# Nanobody variants against a bacterial DUF1858 protein

A glutamate stands out on one helix of the target, a bacterial DUF1858 domain-containing protein, placing a negative charge beside a largely nonpolar surface. The binder is a 126-residue nanobody. All structures and outcomes here are computed predictions, and none has been tested in the laboratory.

Target sequence: MENSGAVTEAETTTETKPQFTGQTTVGEALRIHPEAGLVLASFHLGGCSHCGINEIETLEQICMGYGVPLDALLASMNALLED

Starting nanobody: EVQLVESGGGLVQPGGSLRLSCAASGRTSSIIYMAWYRQAPGKGRELVAGINSLGRTAYADSVKGRFTISRDNAKNTLYLQMNSLRPEDTAVYYCVARAIVGRDEGGYPVGLKSYWGQGTLVTVSS

The predicted pose of the binder on its target:
């Protein structure tokens, strides 16, 4: 069944890239989905309002700095896009 | 594994108030945050408000200052207090819970699953 997917239009392959990646910045994430900030806060990420530079850091960078597995964060954030 | 039941919708005049409730049951300890969405006729669903387990809230700009989201952890119930209602607020309101699927060896979520209620209708009309 999945082998026959090759006969579908190229449109079915346009979803090969997730919208949230390790290179996505915090600022970009907040613009992609309105709940992104709640997900980040639930992982205790991006909650420092006086740290001005959090929005320019990538999701990979903040995960590394806080010891959060990037794959876990990305799985939770990309689940939002399944709505 | 998580069940959500909304209530509190109805017909109200412009300027009026309603309070929506969403009772959660099942594996409620897996929920990392809850939210209200709404869908007006002919439109897509849009976020109204959300609240996480730490109490942090987010609101759509169109409802800021008029709606208040809150949660009673003892009753596992989410509320939406809607004041100063406008005809544009007419929609089916849905409760959603975002829950972890499981945790890795470090205790971090390895996935997230969304549970939706069946919706409660709010009609704002004179």
């Amino acid at each position: 069944m999945e082998n026959s997917g090759a006969v579908t239009e190229a449109e079915t392959t346009t979803e090969t890239k997730p919208q949230f990646t390790g290179q996505t910045t915090v600022g970009e994430a907040l613009r992609i989905h309105p709940e992104a900030g709640l997900v980040l806060a639930s992982f205790h990420l991006g909650g420092c309002s006086h740290c001005g530079i959090n929005e320019i850091e990538t999701l990979e960078q903040i995960c590394m700095g806080y010891g959060v597995p990037l794959d876990a964060l990305l799985a939770s954030m990309n689940a939002l896009l399944e709505d | 594994e998580v069940q959500l039941v909304e209530s509190g919708g109805g017909l109200v005049q412009p300027g009026g108030s309603l309070r929506l409730s969403c009772a959660a049951s099942g594996r409620t300890s897996s929920i990392i945050y809850m939210a209200w969405y709404r869908q007006a006729p002919g439109k897509g669903r849009e976020l109204v408000a959300g609240i996480n387990s730490l109490g942090r809230t987010a609101y759509a700009d169109s409802v800021k200052g008029r709606f208040t989201i809150s949660r009673d952890n003892a009753k596992n119930t989410l509320y939406l207090q809607m004041n100063s209602l406008r005809p544009e607020d007419t929609a089916v309101y849905y409760c959603v819970a975002r829950a972890i699927v499981g945790r890795d060896e470090g205790g971090y979520p390895v996935g997230l699953k969304s549970y939706w209620g069946q919706g409660t209708l709010v009609t704002v009309s004179s």

Numbering is sequential along each chain and follows no antibody scheme. Residues belong to the binder unless introduced as the target's.

At the start, Y33 in CDR1 and framework Y37 hydrogen-bond to that glutamate, target E35, while R98 in CDR3 forms a salt bridge with it. CDR2 lies against target L38, A41 and H44, and CDR3 also reaches target F43 and the helix carrying S76.

## 1. Variant I32L

Problem: I32 in CDR1 only grazes target S42. Does I32L give stronger predicted binding than the start?

Solution: Yes, it is predicted to be far stronger, and the mutation is kept. L32 rests against target S42. Elsewhere, N52 gains a hydrogen bond to that serine, the G111 backbone gains one to target S76, and V110 meets target A72. Leucine's different branching may let several loops settle better.

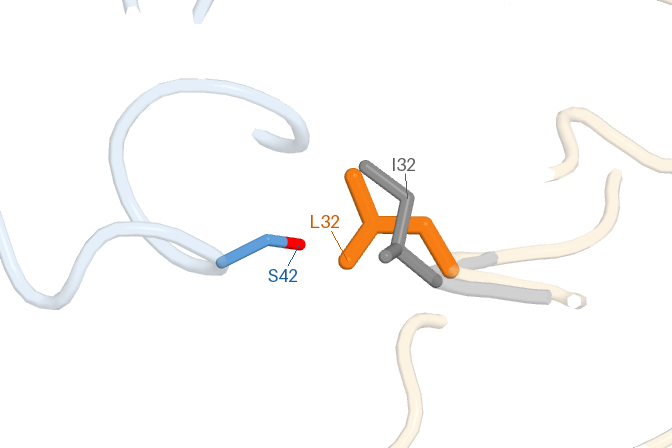
I32L beside target S42, with the old side chain gray, the new one orange and target residues blue. In every panel, a dashed line is a polar contact in that particular model; the text counts only contacts that most of the models share.

## 2. Variant R56T+V110L

Problem: R56 in CDR2 touches target A41, and V110 in CDR3 touches target A72. True or false: R56T+V110L costs predicted binding.

Solution: False; predicted binding improves, and both mutations carry forward. T56 contacts target L38 as well as A41, while L110 stays on target A72. A short, uncharged side chain plausibly suits the nonpolar patch at position 56, though either mutation could be responsible.

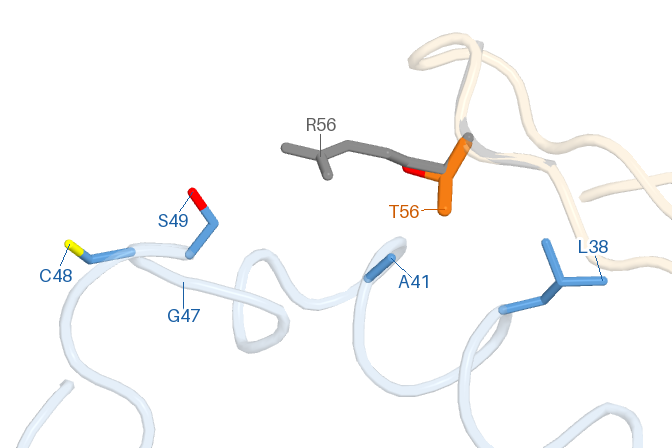
R56T with target L38, A41 and G47 to S49.

## 3. Variant Y33D+T56Q

Problem: Y33 hydrogen-bonds to target E35 and covers target L38 and V39; T56 touches target L38 and A41. Would one expect Y33D+T56Q to bind less well than the best design so far?

Solution: Yes, much weaker binding is expected, and the pair is discarded. No reliable bound arrangement emerges. Aspartate probably brings a like charge near target E35 while uncovering nonpolar surface, although Q56 may contribute.

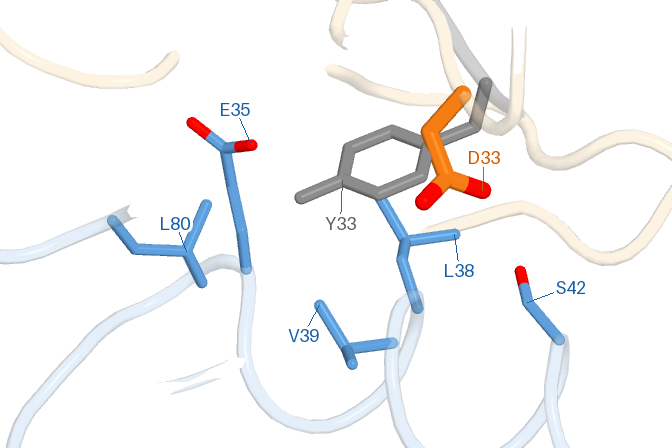
Y33D laid onto the earlier pose, near target E35, L38 and V39.

## 4. Variant G50R+R98T

Problem: G50 in CDR2 lies just within reach of target L38. R98 forms salt bridges with target E35 and D83 and leans on target L80. Characterise the outcome of G50R+R98T.

Solution: Predicted binding is severely impaired, and neither mutation is kept. The nanobody cannot be placed with confidence. Threonine cannot replace the salt bridges, and arginine may not fit where glycine sits.

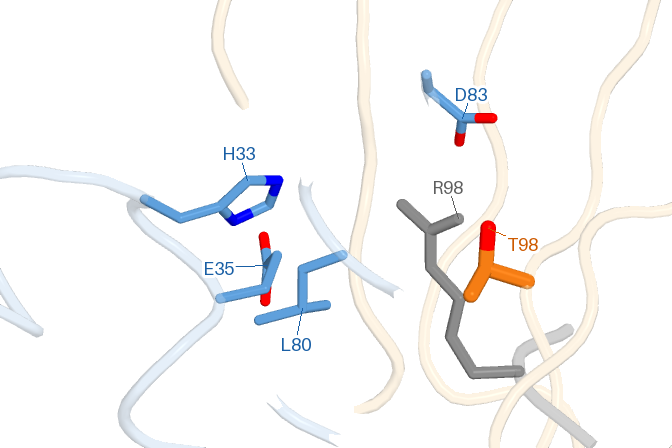
R98T among target H33, E35, L80 and D83.

## 5. Variant R98H+Y108I

Problem: R98 pairs with target E35 and D83, while Y108 in CDR3 lies against target F43, V68 and P69. Would leaving R98H+Y108I off a test panel mean missing a better predicted binder?

Solution: No; predicted binding falls steeply, so it is dropped. There is no dependable model of this complex. Histidine, shorter and mostly neutral, is unlikely to span both acids, and losing the ring at 108 may add to the cost.

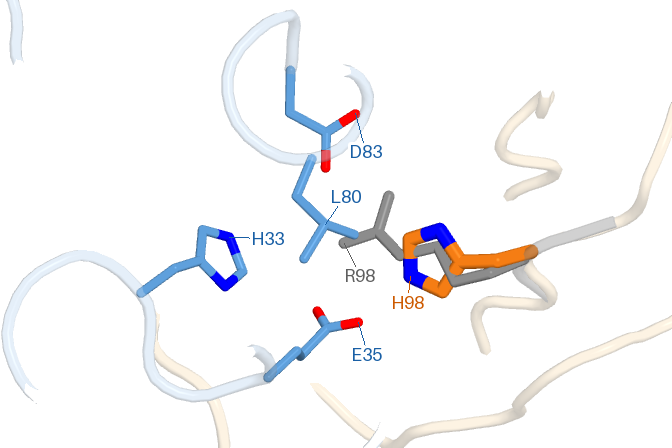
R98H laid onto the earlier pose, near target E35, L80 and D83.

## 6. Variant Y33F+Y108I

Problem: Y33 offers its hydroxyl to target E35, and Y108 covers target F43, V68 and P69. Is any binding penalty predicted from Y33F+Y108I?

Solution: Yes, a penalty is predicted, and both tyrosines stay. F33 keeps the packing but lacks the hydrogen bond, and I108 no longer reaches target V68. The P109 and G111 backbones lose hydrogen bonds to target S76, and L110 leaves target A72. CDR3 seems to loosen, though the two mutations' effects cannot be separated.

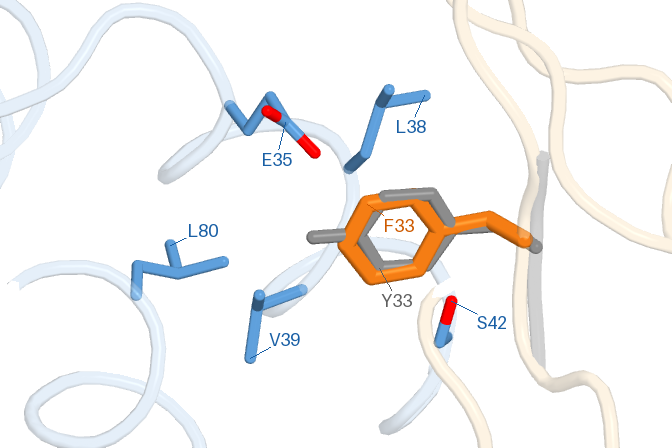
Y33F with target E35, L38 and V39.

## 7. Variant N52D+P109F

Problem: N52 in CDR2 hydrogen-bonds to target S42. P109 in CDR3 touches target F43, and its backbone bonds to target S76. Does N52D+P109F strengthen predicted binding over the best design so far?

Solution: No, modelled binding weakens, and the pair is set aside. D52 merely brushes target L38 and A41; F109 contacts target F43 and S76 without the hydrogen bond. L54, T56 and L110 lose their respective contacts with target H44, A41 and A72. The added charge and the loss of proline's rigidity may each unsettle a loop.

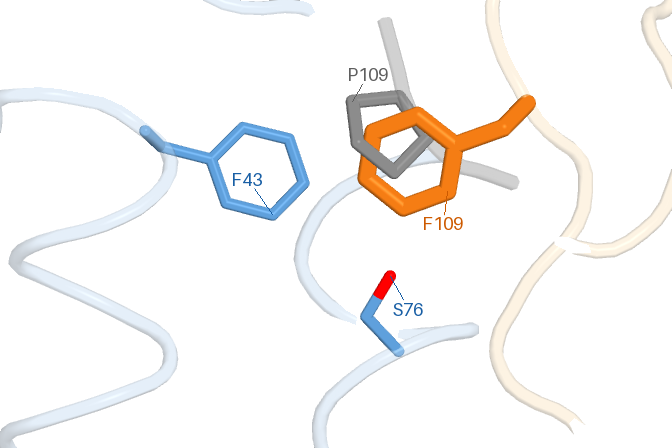
P109F with target F43 and S76.

## 8. Variant L32W+L112Y

Problem: L32 rests on target S42, and L112 in CDR3 on target S76. True or false: L32W+L112Y sacrifices some modelled binding.

Solution: True; the predicted loss is large, and the variant is rejected. Its position on the target is uncertain. One or both aromatic rings may be too bulky to sit against the helices.

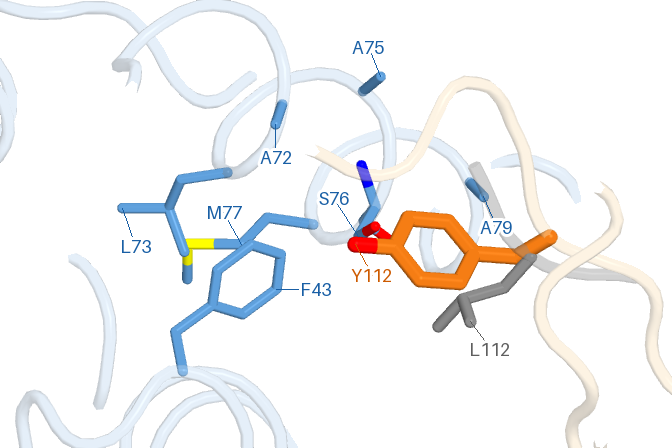
L112Y laid onto the earlier pose, near target F43, S76 and A79.

## 9. Variant Y108F+G111E

Problem: Y108 contacts target F43, V68 and P69, and the nearby G111 backbone hydrogen-bonds to target S76. Is Y108F+G111E expected to bind less well than the best design so far?

Solution: Yes, far weaker binding is predicted, so neither mutation carries forward. F108 keeps the ring's contacts, but E111 finds no lasting partner. The P109 and G111 backbone bonds to target S76 vanish, as does the L110 contact with target A72. This suggests, without isolating it, that the loop needs glycine's small size or flexibility.

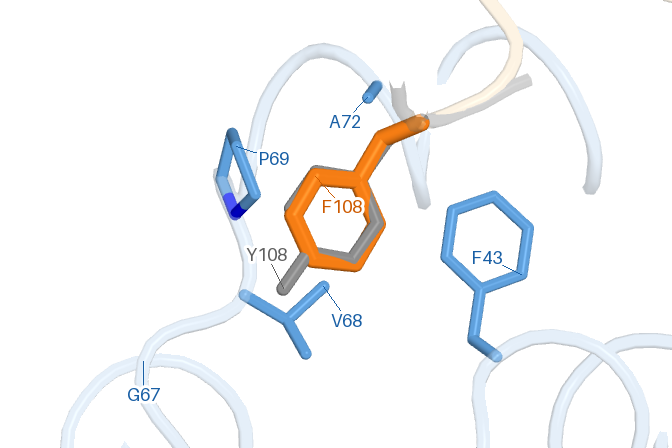
Y108F with target F43, V68 and P69.

## 10. Variant L32T+Y33V

Problem: L32 touches target S42, while Y33 hydrogen-bonds to target E35 and lies over target L38 and V39. Characterise the outcome of L32T+Y33V.

Solution: Predicted binding improves, making this the best design so far. T32 scarcely reaches target S42, and V33 touches only target L38. N52 switches its hydrogen bond from target S42 to the target L38 backbone, L112 gains target A79, and framework W116 meets target D83. Meanwhile, L47 leaves target E35 and P109 loses its bond to target S76. Smaller CDR1 side chains may allow a reseating that outweighs the lost contacts.

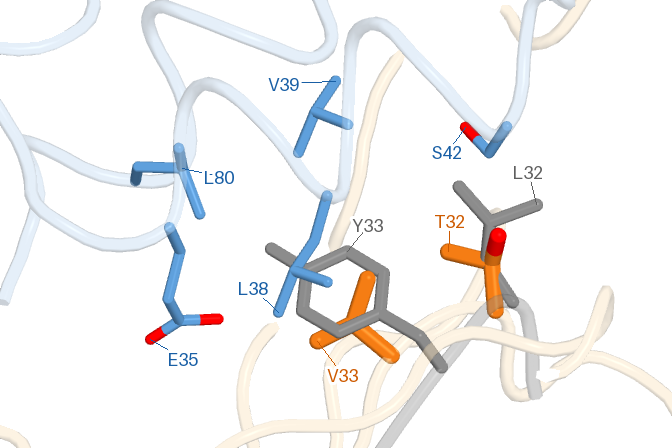
L32T+Y33V with target E35, L38, V39 and S42.

## 11. Variant L112R

Problem: L112 now sits against target S76 and A79. Would omitting L112R from a test panel mean missing a better predicted binder?

Solution: No; computed binding declines sharply, and leucine stays. No trustworthy complex is obtained. This lone mutation shows that the position is sensitive, probably because a long, charged side chain fits poorly against these small, uncharged helix residues.

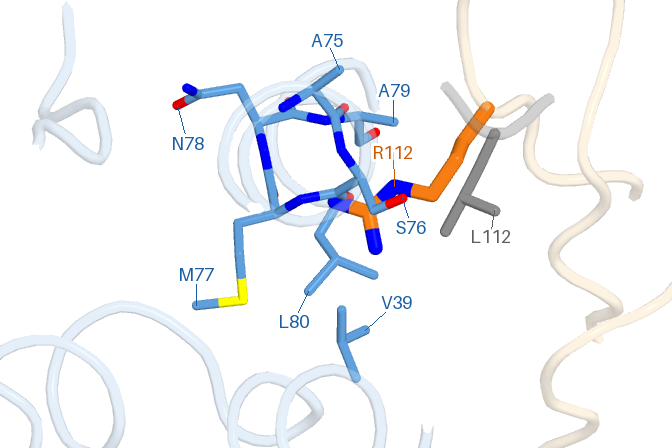
L112R laid onto the earlier pose, near target S76, A79 and L80.

## 12. Variant L54M

Problem: L54 in CDR2 contacts target S42 and H44. Does L54M carry any computed binding penalty?

Solution: None is predicted, and no bonus either, so L54 remains. Methionine touches the same residues, apparently serving as a nonpolar substitute of similar size.

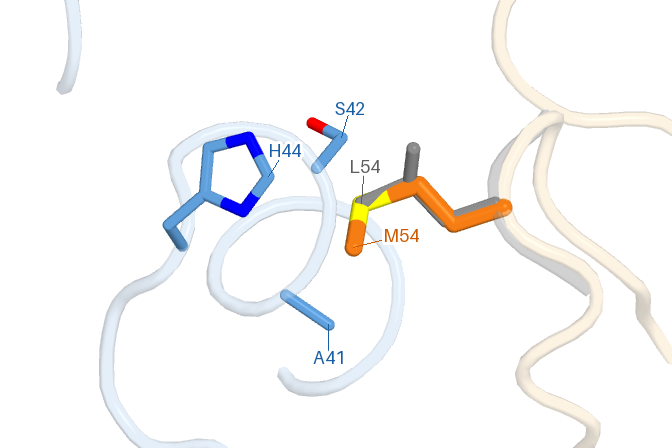
L54M with target A41, S42 and H44.

## 13. Variant T56I

Problem: T56 lies against target L38 and A41. Does T56I bring stronger modelled binding?

Solution: No; predicted binding roughly matches the best design so far, which keeps T56. I56 holds target L38 but loses target A41. Threonine's hydroxyl therefore seems dispensable, and extra nonpolar bulk brings no evident benefit.

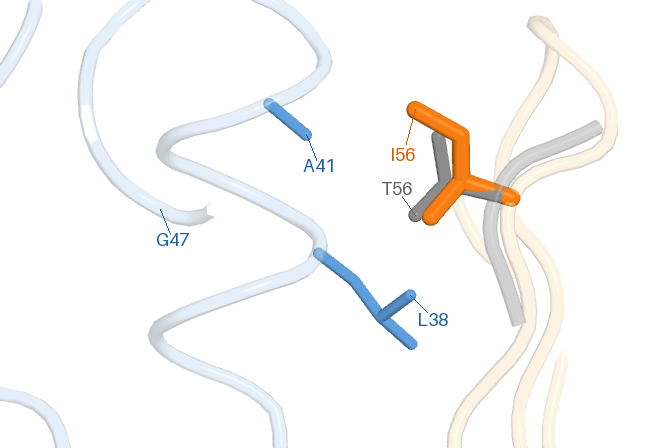
T56I with target L38, A41 and G47.

## 14. Variant V33M+A35K

Problem: In CDR1, V33 contacts target L38 and A35 skims target E35. True or false: V33M+A35K is expected to cost binding.

Solution: True, a great deal of predicted binding is lost, and the pair is discarded. No convincing placement is found. Lysine could in principle pair with target E35, but there may be too little room for it, for methionine, or for both.

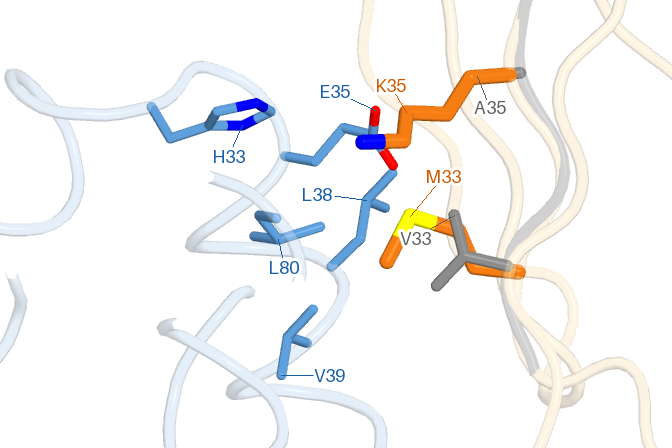
V33M+A35K laid onto the earlier pose, near target E35, L38 and V39.

## 15. Variant L54I+L112D

Problem: L54 touches target S42 and H44, and L112 touches target S76 and A79. Would one expect L54I+L112D to bind less well?

Solution: Yes, much poorer binding is expected, and both leucines stay. The bound geometry is unresolved. As with L112R, charge at 112 is a plausible cause, although L54I is not tried alone.

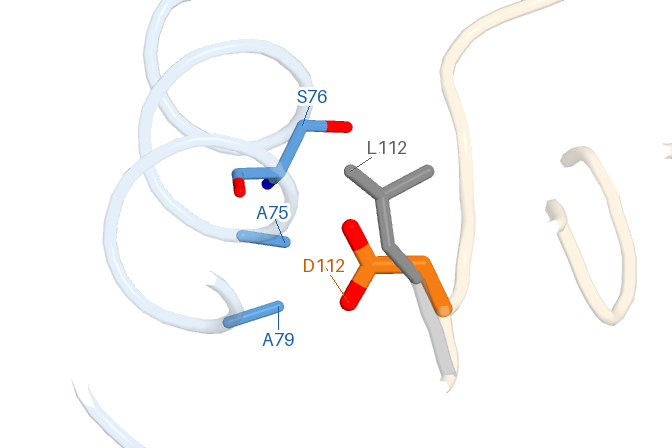
L112D laid onto the earlier pose, near target A75, S76 and A79.

## 16. Variant L54Y+P109L

Problem: L54 lies beside target S42 and H44, and P109 against target F43. Characterise the outcome of L54Y+P109L.

Solution: Modelled binding is greatly impaired, and neither mutation is kept. Y54 retains its neighbours and adds a hydrogen bond to target H44, while L47 regains target E35. However, L109 shifts to target A72, and Y108 loses target F43 and P69. Both variants replacing P109 fare worse, suggesting that proline holds CDR3 in shape.

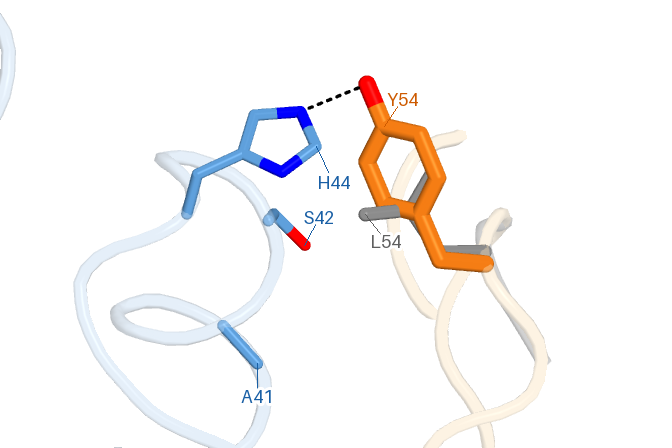
L54Y with target A41, S42 and H44.

## 17. Variant T32E

Problem: T32 makes only glancing contact with target S42. Would skipping T32E mean missing a better predicted binder?

Solution: No, it is predicted to bind about equally, and T32 stays. E32 rests on target S42, while L112 loses target A79. These changes may offset each other, or touching that serine may matter little in itself.

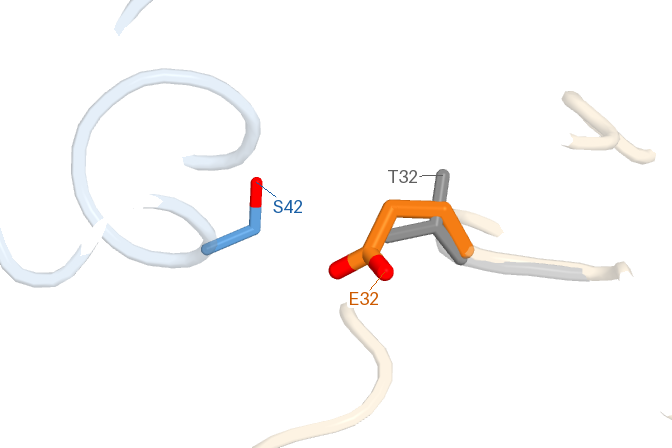
T32E beside target S42.

## 18. Variant V96M+S114Y

Problem: At opposite ends of CDR3, V96 grazes target E35, and S114 grazes target A79 and D83. Is any binding penalty expected from V96M+S114Y?

Solution: Yes, a heavy one is predicted, and the variant is rejected. Its contacts cannot be assigned reliably. Larger side chains may crowd the base of the loop, near the R98 salt bridges.

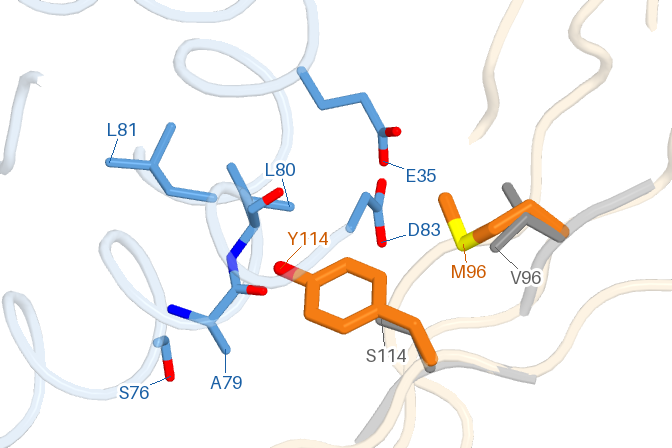
V96M+S114Y laid onto the earlier pose, near target E35, A79 and D83.

## What this target wants from a binder

The best design overall is variant 10, predicted to bind far better than the start and modelled with a confident interface. Its net mutations are I32T+Y33V+R56T+V110L.

Final sequence: EVQLVESGGGLVQPGGSLRLSCAASGRTSSITVMAWYRQAPGKGRELVAGINSLGTTAYADSVKGRFTISRDNAKNTLYLQMNSLRPEDTAVYYCVARAIVGRDEGGYPLGLKSYWGQGTLVTVSS

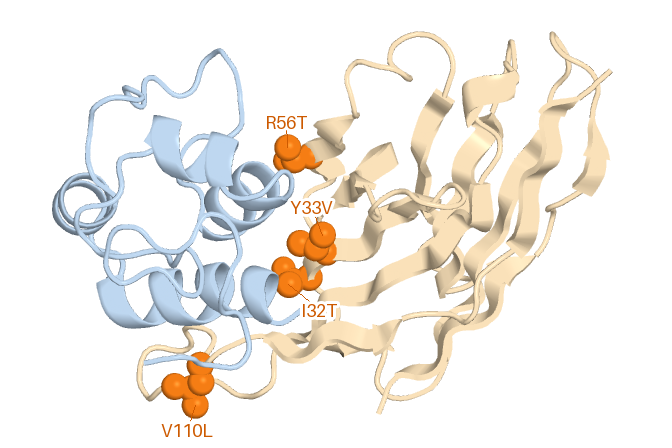
The final complex, with the target pale blue, the binder pale orange and side chains that differ from the start as orange spheres.

At the acidic patch, the predictions favor arginine at 98 to bridge target E35 and D83, accompanied by Y37 hydrogen-bonding to target E35 and W116 resting on target D83. In the rest of CDR3, they favor an aromatic ring at 108 and proline at 109 over target F43, glycine at 111, and leucine at 112 against target S76 and A79.

Around target L38, they favor compact side chains: V33, T56 and A58 supply packing, and N52 bonds to the backbone. There is some latitude at positions 32, 54 and 56, which accept glutamate, methionine and isoleucine respectively.

The predictions disfavor charge at 112, aspartate at 33 or 52, replacement of R98, P109 or G111, and added bulk at 35, 50, 96 or 114. Of these warnings, only the one against arginine at 112 rests on a single mutation; the others are inferred from pairs.